A phenylalanine on a strand of the target sits at the heart of this site, between a mostly nonpolar stretch of helix and patches of charged side chains. The target is a polysaccharide biosynthesis domain-containing protein from Basidiomycota, possibly just one domain of it, and the binder is an 89-residue helical minibinder.

Target sequence: MDLPSDPIPKGFDAANAPNLPEIEKQFAVKCIEQAETYWNLLGAIEPKSMKLTKYDDTLMEEFKEHFPDLYENKDNRLQKLDENEIKSPASKEIWRKYIAKFEKLVVDYNFGTLIRSNSTEDYTESNTIFITRIQFYAIEICRNRLGLNDNAHLLAKKEWEEKKAKKASK

Starting binder sequence: GLEEQIKEARKELKKALKKLKKTLKEFKKVTKKNPKKKFARILYRAILRQYKEWKKDINTISLKELQDNIADSRDRIRFLQGLIEYIGN

This is the structural model for those sequences.
């Protein structure tokens, strides 16, 4: 589970680390597994109680400063992300400054990951954006604190309960 | 000059996008055989959307944007190639 900030897998030996292509392959697999794990975590833990990193408070202080409109969910822009806006040249400039503040604190800060566009829905082909891990933390911590993931929590919890009920009745 | 740099960047981006499209096709084929295909298909669609936007905008965006898109498309190629190798083995 990569949602806690565990920077290096147990048993990883930097002196015997594989070449760069092997490291990138390992991180790509983690992207898929992280999305699945996070969805399960959303079902298991009340979003407002969830901690994603050791630096959640600092991430939010800087998020408010750099992205005040997103931080406040102005015009529902945090609840439902606009991929073109997030990846616009103007937004990329601000994200670079934000991310730079955490590059020495958060391991894998710039690795690709998946985030849901609409926070009220599951990961689907039409509801998923590829972003960096720091963007994921900033957005999801803020979503959790504002209650924007509360419906996703209920959906994920219901899905788990239905799967458990079907296995028990078999 | 600037016009020559833009023309060269467009050529470079077209080359990267052609390779990204080929890599996306390979990724799609490999993901059909993988038990974790839901999230692999989701990842495929997310990167495919980026490819389509980059292709659509290539003749209308600034030099800085072209350079950003070249770097990003190459990063996506390396990311997908790593995953294809992992799933395909």
């Amino acid at each position: 589970m990569d949602l806690p900030s565990d920077p290096i897998p147990k048993g990883f030996d930097a002196a015997n680390a594989p070449n760069l292509p092997e490291i990138e392959k390992q991180f790509a697999v983690k992207c898929i597994e992280q999305a699945e794990t996070y969805w399960n975590l959303l079902g298991a833990i009340e979003p407002k109680s969830m901690k994603l990193t050791k630096y959640d408070d600092t991430l939010m202080e800087e998020f408010k400063e750099h992205f005040p409109d997103l931080y406040e969910n102005k015009d529902n822009r945090l609840q439902k992300l606009d991929e073109n806006e997030i990846k616009s040249p103007a937004s990329k400039e601000i994200w670079r400054k934000y991310i730079a503040k955490f590059e020495k604190l958060v391991v894998d800060y710039n690795f690709g990951t998946l985030i849901r566009s609409n926070s009220t829905e599951d990961y689907t082909e039409s509801n998923t954006i590829f972003i960096t891990r720091i963007q994921f933390y900033a957005i999801e911590i803020c979503r959790n604190r504002l209650g924007l993931n509360d419906n996703a929590h209920l959906l994920a919890k219901k899905e788990w309960e239905e799967k458990k009920a079907k296995k028990a009745s078999k | 000059g600037l016009e020559e740099q833009i023309k060269e960047a467009r050529k470079e981006l077209k080359k990267a996008l052609k390779k990204l499209k080929k890599t996306l096709k390979e990724f799609k084929k490999v993901t059909k055989k993988n038990p974790k295909k839901k999230f692999a298909r989701i990842l495929y669609r997310a990167i495919l959307r980026q490819y389509k936007e980059w292709k659509k905008d290539i003749n209308t965006i600034s030099l800085k944007e072209l350079q950003d898109n070249i770097a990003d498309s190459r990063d996506r190629i390396r990311f997908l190639q790593g995953l294809i190798e992992y799933i395909g083995n």

Every verdict on binding comes from scoring a predicted structure, so neither structures nor outcomes are measured.

That phenylalanine is target Phe130. The starting binder, which is the first running best, meets it with Leu43 from helix 2 and with Arg76 and Phe79 from helix 3. Edited positions are always the binder's.

The first design changes Asp75 to Tyr in helix 3, and the edit is predicted to be very helpful. The aspartate has no lasting partner, whereas the tyrosine lies against target Gly112 and Phe130 and hydrogen-bonds to the glycine's backbone. A glycine leaves room for a ring, so tyrosine probably gains by filling that space while satisfying a backbone group. Binder Phe79 now reaches the same glycine, though binder Asp72 loses its salt bridge to target Lys92. This design becomes the running best.

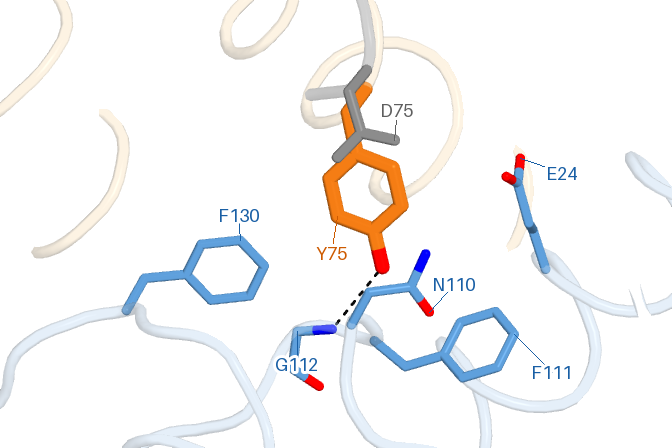
Asp75 to Tyr, with the old side chain in gray, the new one in orange and target residues, including Gly112 and Phe130, in blue. Dashes in these pictures mark polar contacts in a single prediction; only those that persist from model to model count as bonds in the text.

Glu85 to Lys, near the end of helix 3, is predicted to be harmless but brings no gain. The glutamate forms a salt bridge with target Lys25, which the lysine only grazes. That pair may matter little, or new contacts may offset its loss, among them a hydrogen bond from binder Tyr86 to target Glu22. Glu85 stays.

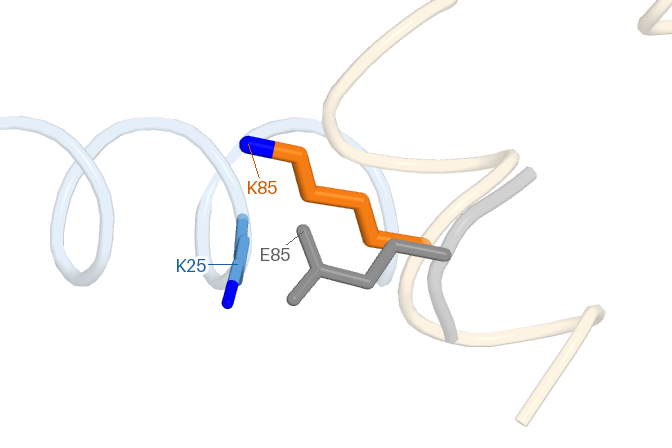
Glu85 to Lys, beside target Lys25.

With Arg49 to Gln in helix 2, the design is far inferior by the score. The arginine pairs with target Glu83 and hydrogen-bonds to the backbone of target Thr128. With glutamine, the binder cannot be placed reliably on the target. A shorter, neutral side chain presumably cannot tie those two points together, and Arg49 is kept.

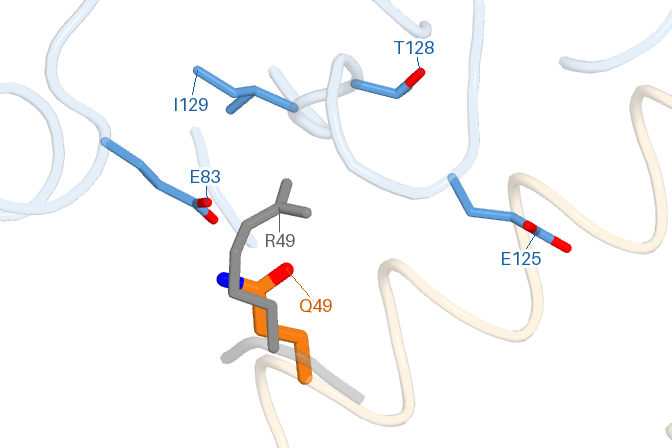
Arg49 to Gln, with target Glu83, Glu125, Thr128 and Ile129.

Three helix 3 edits, Arg78 to Asn, Phe79 to Ile and Tyr86 to Phe, are together predicted to be very harmful. The ring of Phe79 touches target Ala28, Cys31, Gly112 and Phe130, but isoleucine keeps only Ala28. Asn78 trades a salt bridge with target Glu24 for a hydrogen bond and meets target Pro21, while Phe86 still rests on target Val29. Lost packing and lost charge could both contribute, and none of the edits is retained.

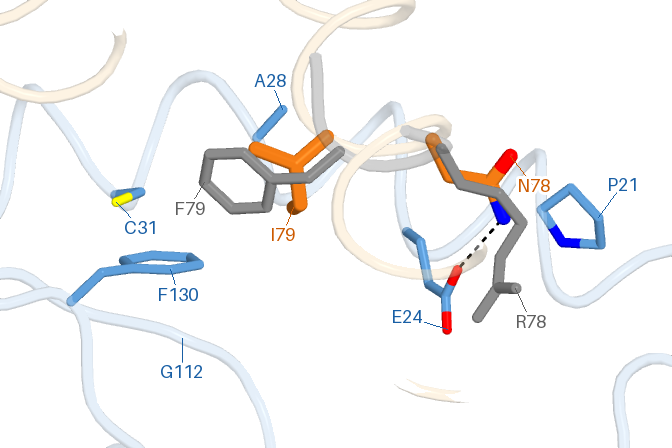
Phe79 to Ile and Arg78 to Asn, with target Glu24, Ala28, Cys31 and Phe130.

The next design combines Ile6 to Lys, Arg76 to Glu and Arg78 to Ser, and is inferior by the score. Position 6, in helix 1, has no stable target contact either way. Glu76 stays against target Phe130 and removes a positive charge near target Lys87, which looks favorable. Ser78, however, touches target Leu20 in place of the salt bridge to target Glu24. The cost may lie there or in the binder's own folding, and the running best stands.

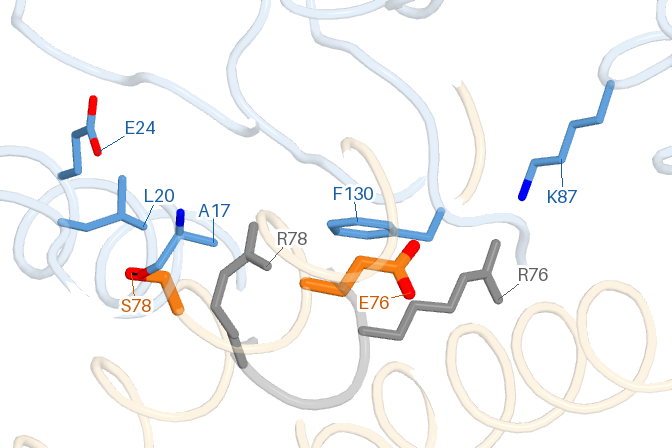
Arg76 to Glu and Arg78 to Ser, with target Leu20, Glu24, Lys87 and Phe130.

Pairing Asp68 to Glu with Tyr86 to Phe, both in helix 3, is predicted to be harmful. Asp68 forms a salt bridge with target Arg96, while the longer glutamate here only brushes target Lys92. Position 86 keeps its contact with target Val29 without the hydroxyl. This design cannot separate the two edits, and both are dropped.

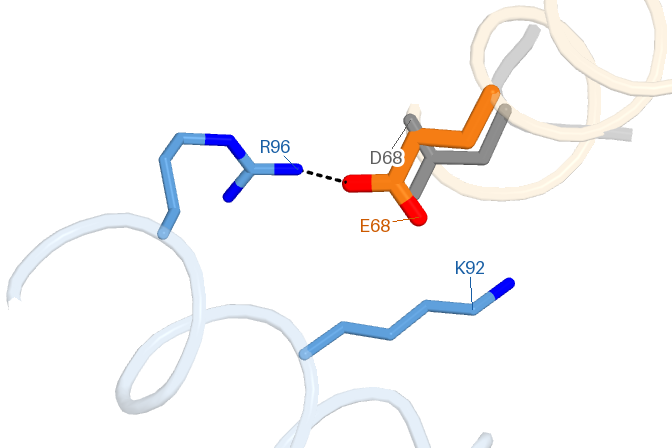
Asp68 to Glu, near target Lys92 and Arg96.

Arg76 to Lys together with Phe79 to Gln leaves the design far inferior by the score. Both original side chains lean on target Phe130, and after the edits no dependable arrangement of the complex emerges. A polar amide seems a poor substitute for a ring in that largely nonpolar spot, although the lysine may share the blame. Neither goes forward.

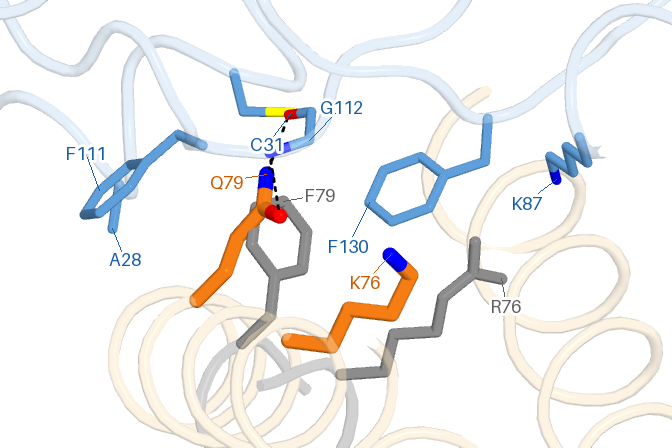
Phe79 to Gln and Arg76 to Lys, with target Ala28, Cys31, Lys87 and Phe130.

The combination of Lys36 to Trp, Phe79 to Leu and Glu85 to Trp is predicted to be harmful. From a binder loop, Lys36 touches target Ile32 and pairs with target Glu36, whereas Trp36 finds no steady partner. Leu79 holds target Ala28 and Phe130 but lets go of Cys31 and Gly112. Trp85 lies against target Lys25 without the former salt bridge. The whole binder also shifts, which makes the loss hard to assign, and the design is set aside.

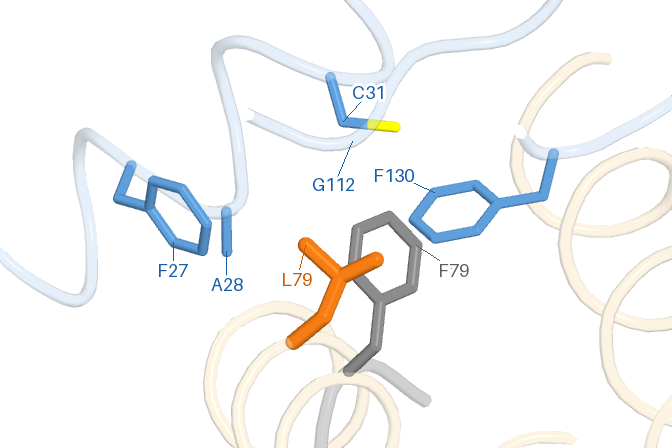
Phe79 to Leu, among target Phe27, Ala28, Cys31, Gly112 and Phe130.

On its own, Asp68 to Glu gives a design that is inferior by the score. This time the glutamate keeps the salt bridge to target Arg96, and binder Lys64 gains one to target Glu93, so the contacts do not explain the result. The edit could account for the earlier loss alongside Tyr86 to Phe. Asp68 remains.

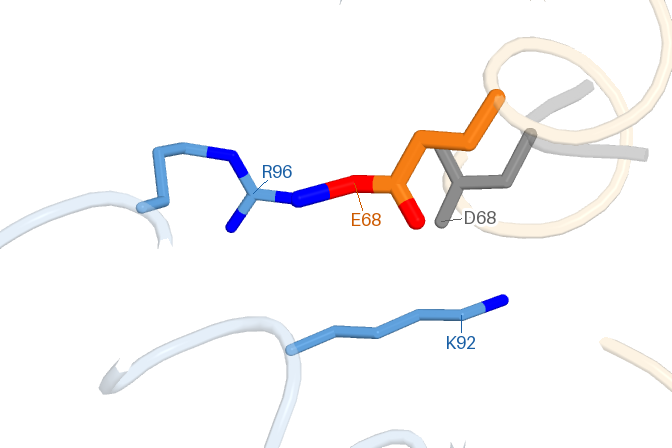
Asp68 to Glu as a single edit, with target Lys92 and Arg96.

Making Arg49 to His, Asp68 to Ile and Arg76 to Leu at once is predicted to be very harmful. His49 hydrogen-bonds to target Glu83 but has neither the salt bridge nor the link to the backbone of target Thr128. Ile68 scarcely reaches target Arg96, and Leu76 sits against target Leu3 and Phe130. The binder settles in a shifted position, plausibly because two charged anchors go together. The running best is unchanged.

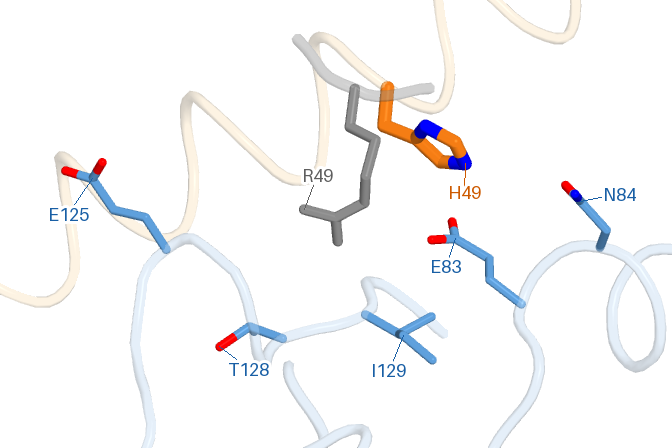
Arg49 to His, with target Glu83, Asn84 and Thr128.

Phe79 to Leu alone is inferior by the score. Leucine again contacts target Ala28 and Phe130 while missing Cys31 and Gly112. With the edit isolated, it appears that a hydrophobic side chain is not enough, and that the broad, flat ring is needed to span the target's helix and strands. Phe79 stays.

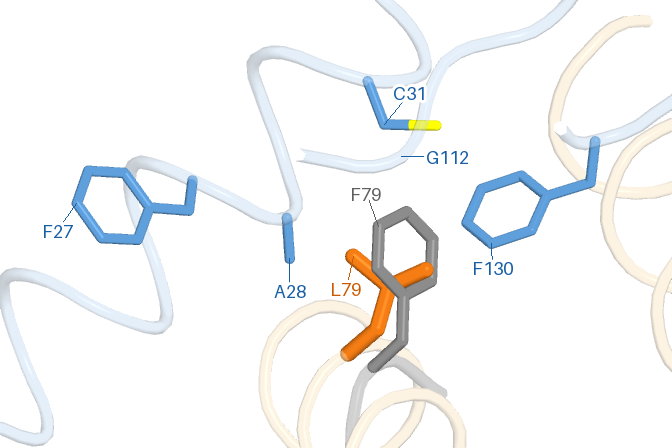
Phe79 to Leu as a single edit, with target Ala28, Cys31, Gly112 and Phe130.

Lys36 to Leu with Phe39 to Glu is predicted to be harmless, leaving the design about level with the running best. Leu36 gives up the salt bridge to target Glu36. In helix 2, Phe39 covers target Ile32, Ala35, Glu36 and Tyr123; glutamate keeps Ile32 and hydrogen-bonds to the backbone of Glu36, despite their like charges. This patch seems tolerant, though a regained salt bridge from binder Asp72 to target Lys92 may compensate. The edits are not adopted.

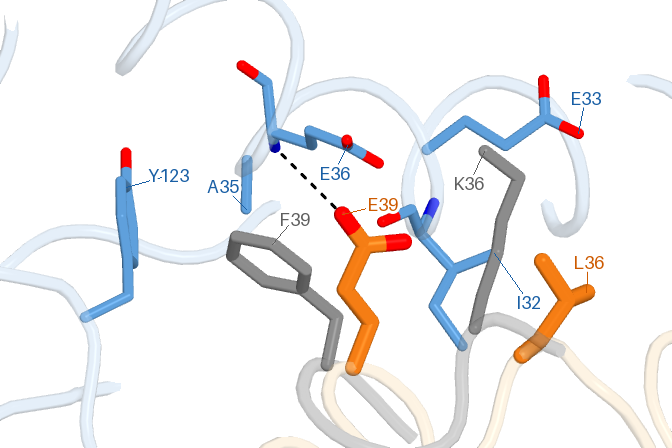
Phe39 to Glu and Lys36 to Leu, with target Ile32, Ala35, Glu36 and Tyr123.

A design carrying Lys64 to Glu, Arg76 to Leu and Phe79 to Ile, all in helix 3, is far inferior by the score. The first two edits remove positive charges near target Arg96 and Lys87, and Leu76 still touches target Phe130. Ile79, as before, retains only target Ala28. The missing ring likely outweighs any relief of repulsion, and all three edits are discarded.

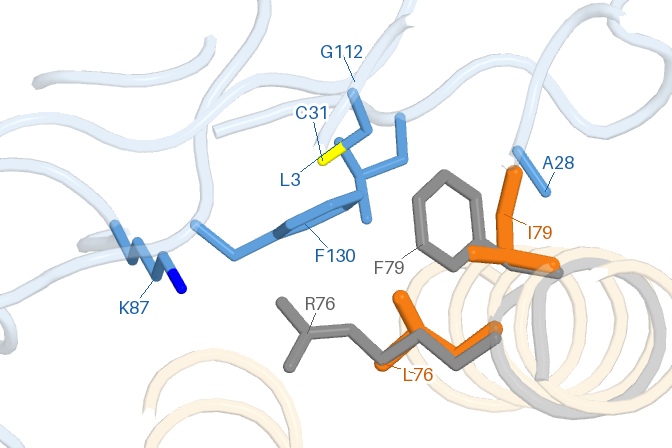
Phe79 to Ile and Arg76 to Leu, with target Ala28, Cys31, Lys87 and Phe130.

In helix 2, Leu43 to Tyr is predicted to be very harmful. Leucine nestles against target Leu114 and Phe130. Tyrosine keeps both, adds target Ile32 and Thr113, and hydrogen-bonds to the backbone of target Cys31. Elsewhere, though, binder Lys36 and Arg45 lose their salt bridges to target Glu36 and Glu125, and binder Phe79 parts from target Gly112. The larger residue may wedge the surfaces apart, and Leu43 is retained.

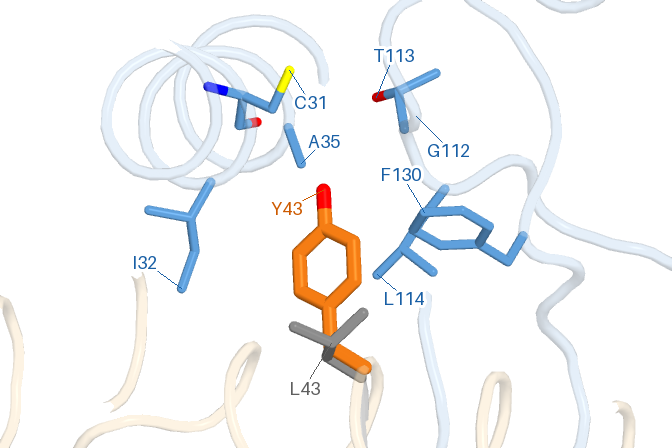
Leu43 to Tyr, among target Cys31, Ile32, Thr113, Leu114 and Phe130.

Arg41 to Lys in helix 2 and Arg78 to Lys in helix 3 yield a design far inferior by the score. Lys41 preserves the packing and salt bridge with target Glu125, but Lys78 hardly meets target Glu24, and binder Phe79 again loses target Gly112. This suggests that arginine's reach matters at position 78, though neither edit is tested alone. Both arginines stay.

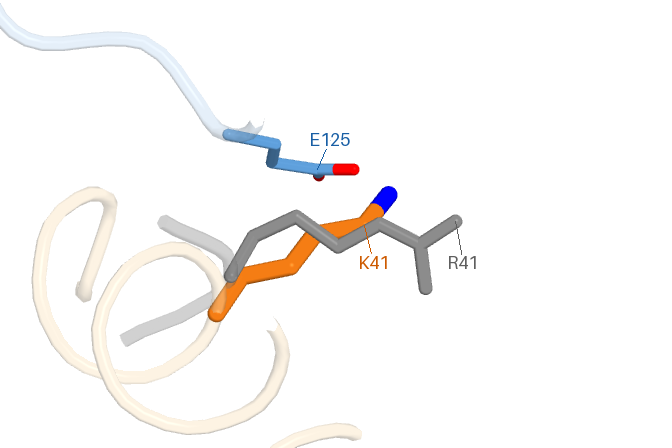
Arg41 to Lys, beside target Glu125.

Together, Gln50 to Glu in helix 2 and Lys64 to Arg in helix 3 are predicted to be helpful. Glu50 turns a hydrogen bond with target Lys87 into a salt bridge, although it lies near the acidic target Glu83. Arg64 remains close to target Arg96 but now pairs with target Glu93, and binder Asp72 regains target Lys92. The added attractions apparently exceed the repulsions. Both edits join Tyr75 in the new running best.

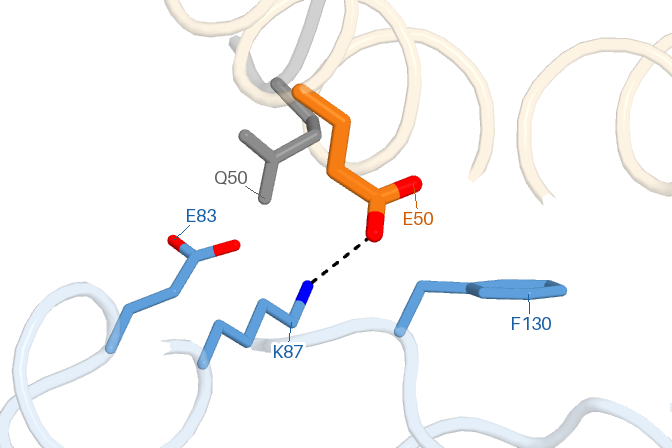
Gln50 to Glu, with target Glu83, Lys87 and Phe130.

Adding Ala40 to Leu, Glu53 to Lys and Ile87 to Tyr makes the design superior by the score. In helix 2, Leu40 rests on target Ile32, which alanine only skims, and Lys53 likewise firms up a faint contact with target Asn84. In helix 3, Tyr87 just reaches target Ile32, where isoleucine has no steady partner. Broader coverage is a plausible cause, but the credit belongs to the set, and all three are kept.

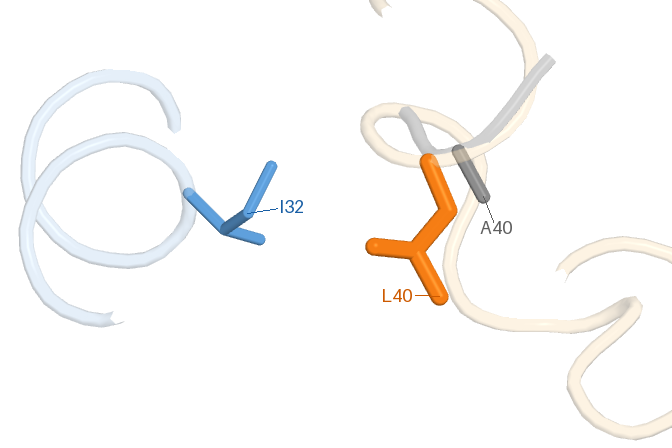
Ala40 to Leu, beside target Ile32.

This design is the best overall and is far superior to the start by the score, with a confidently predicted interface. It differs from the starting binder by Leu40, Glu50, Lys53, Arg64, Tyr75 and Tyr87.

Final binder sequence: GLEEQIKEARKELKKALKKLKKTLKEFKKVTKKNPKKKFLRILYRAILREYKKWKKDINTISLRELQDNIADSRYRIRFLQGLIEYYGN

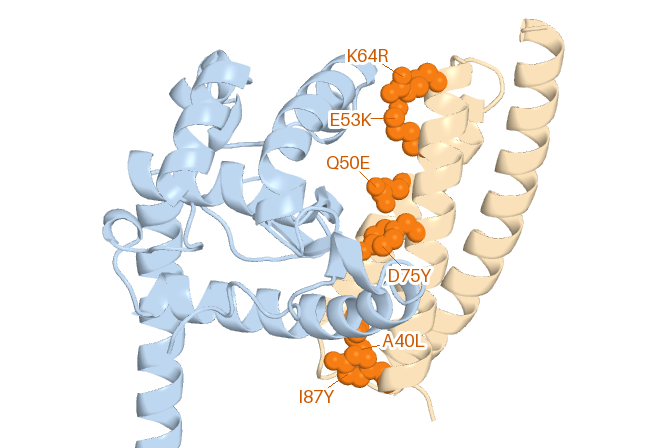
The whole final complex, with the target in pale blue, the binder in pale orange and the side chains that differ from the start as orange spheres.

The predictions favor a binder that surrounds target Phe130 with closely fitted side chains: tyrosine at binder position 75 to bond with the backbone of target Gly112, phenylalanine at 79 to reach across to target Ala28 and Cys31, and leucine at 43 against target Leu114. Around this core they favor arginine at binder position 49 for target Glu83 and Thr128, and aspartate at 68 for target Arg96. Grouped edits lend weaker support to binder Arg78, Glu50 and Arg64, each facing an opposite charge, and to binder Leu40, Lys53 and Tyr87 as a set. Binder positions 36, 39 and 85 appear to allow some variation.

The predictions argue against replacing the ring at 79 with an aliphatic or polar side chain, enlarging 43 to tyrosine, or putting a shorter, neutral residue at 49. Even swaps that keep the charge, such as glutamate at 68 or lysines at both 41 and 78, weaken predicted binding.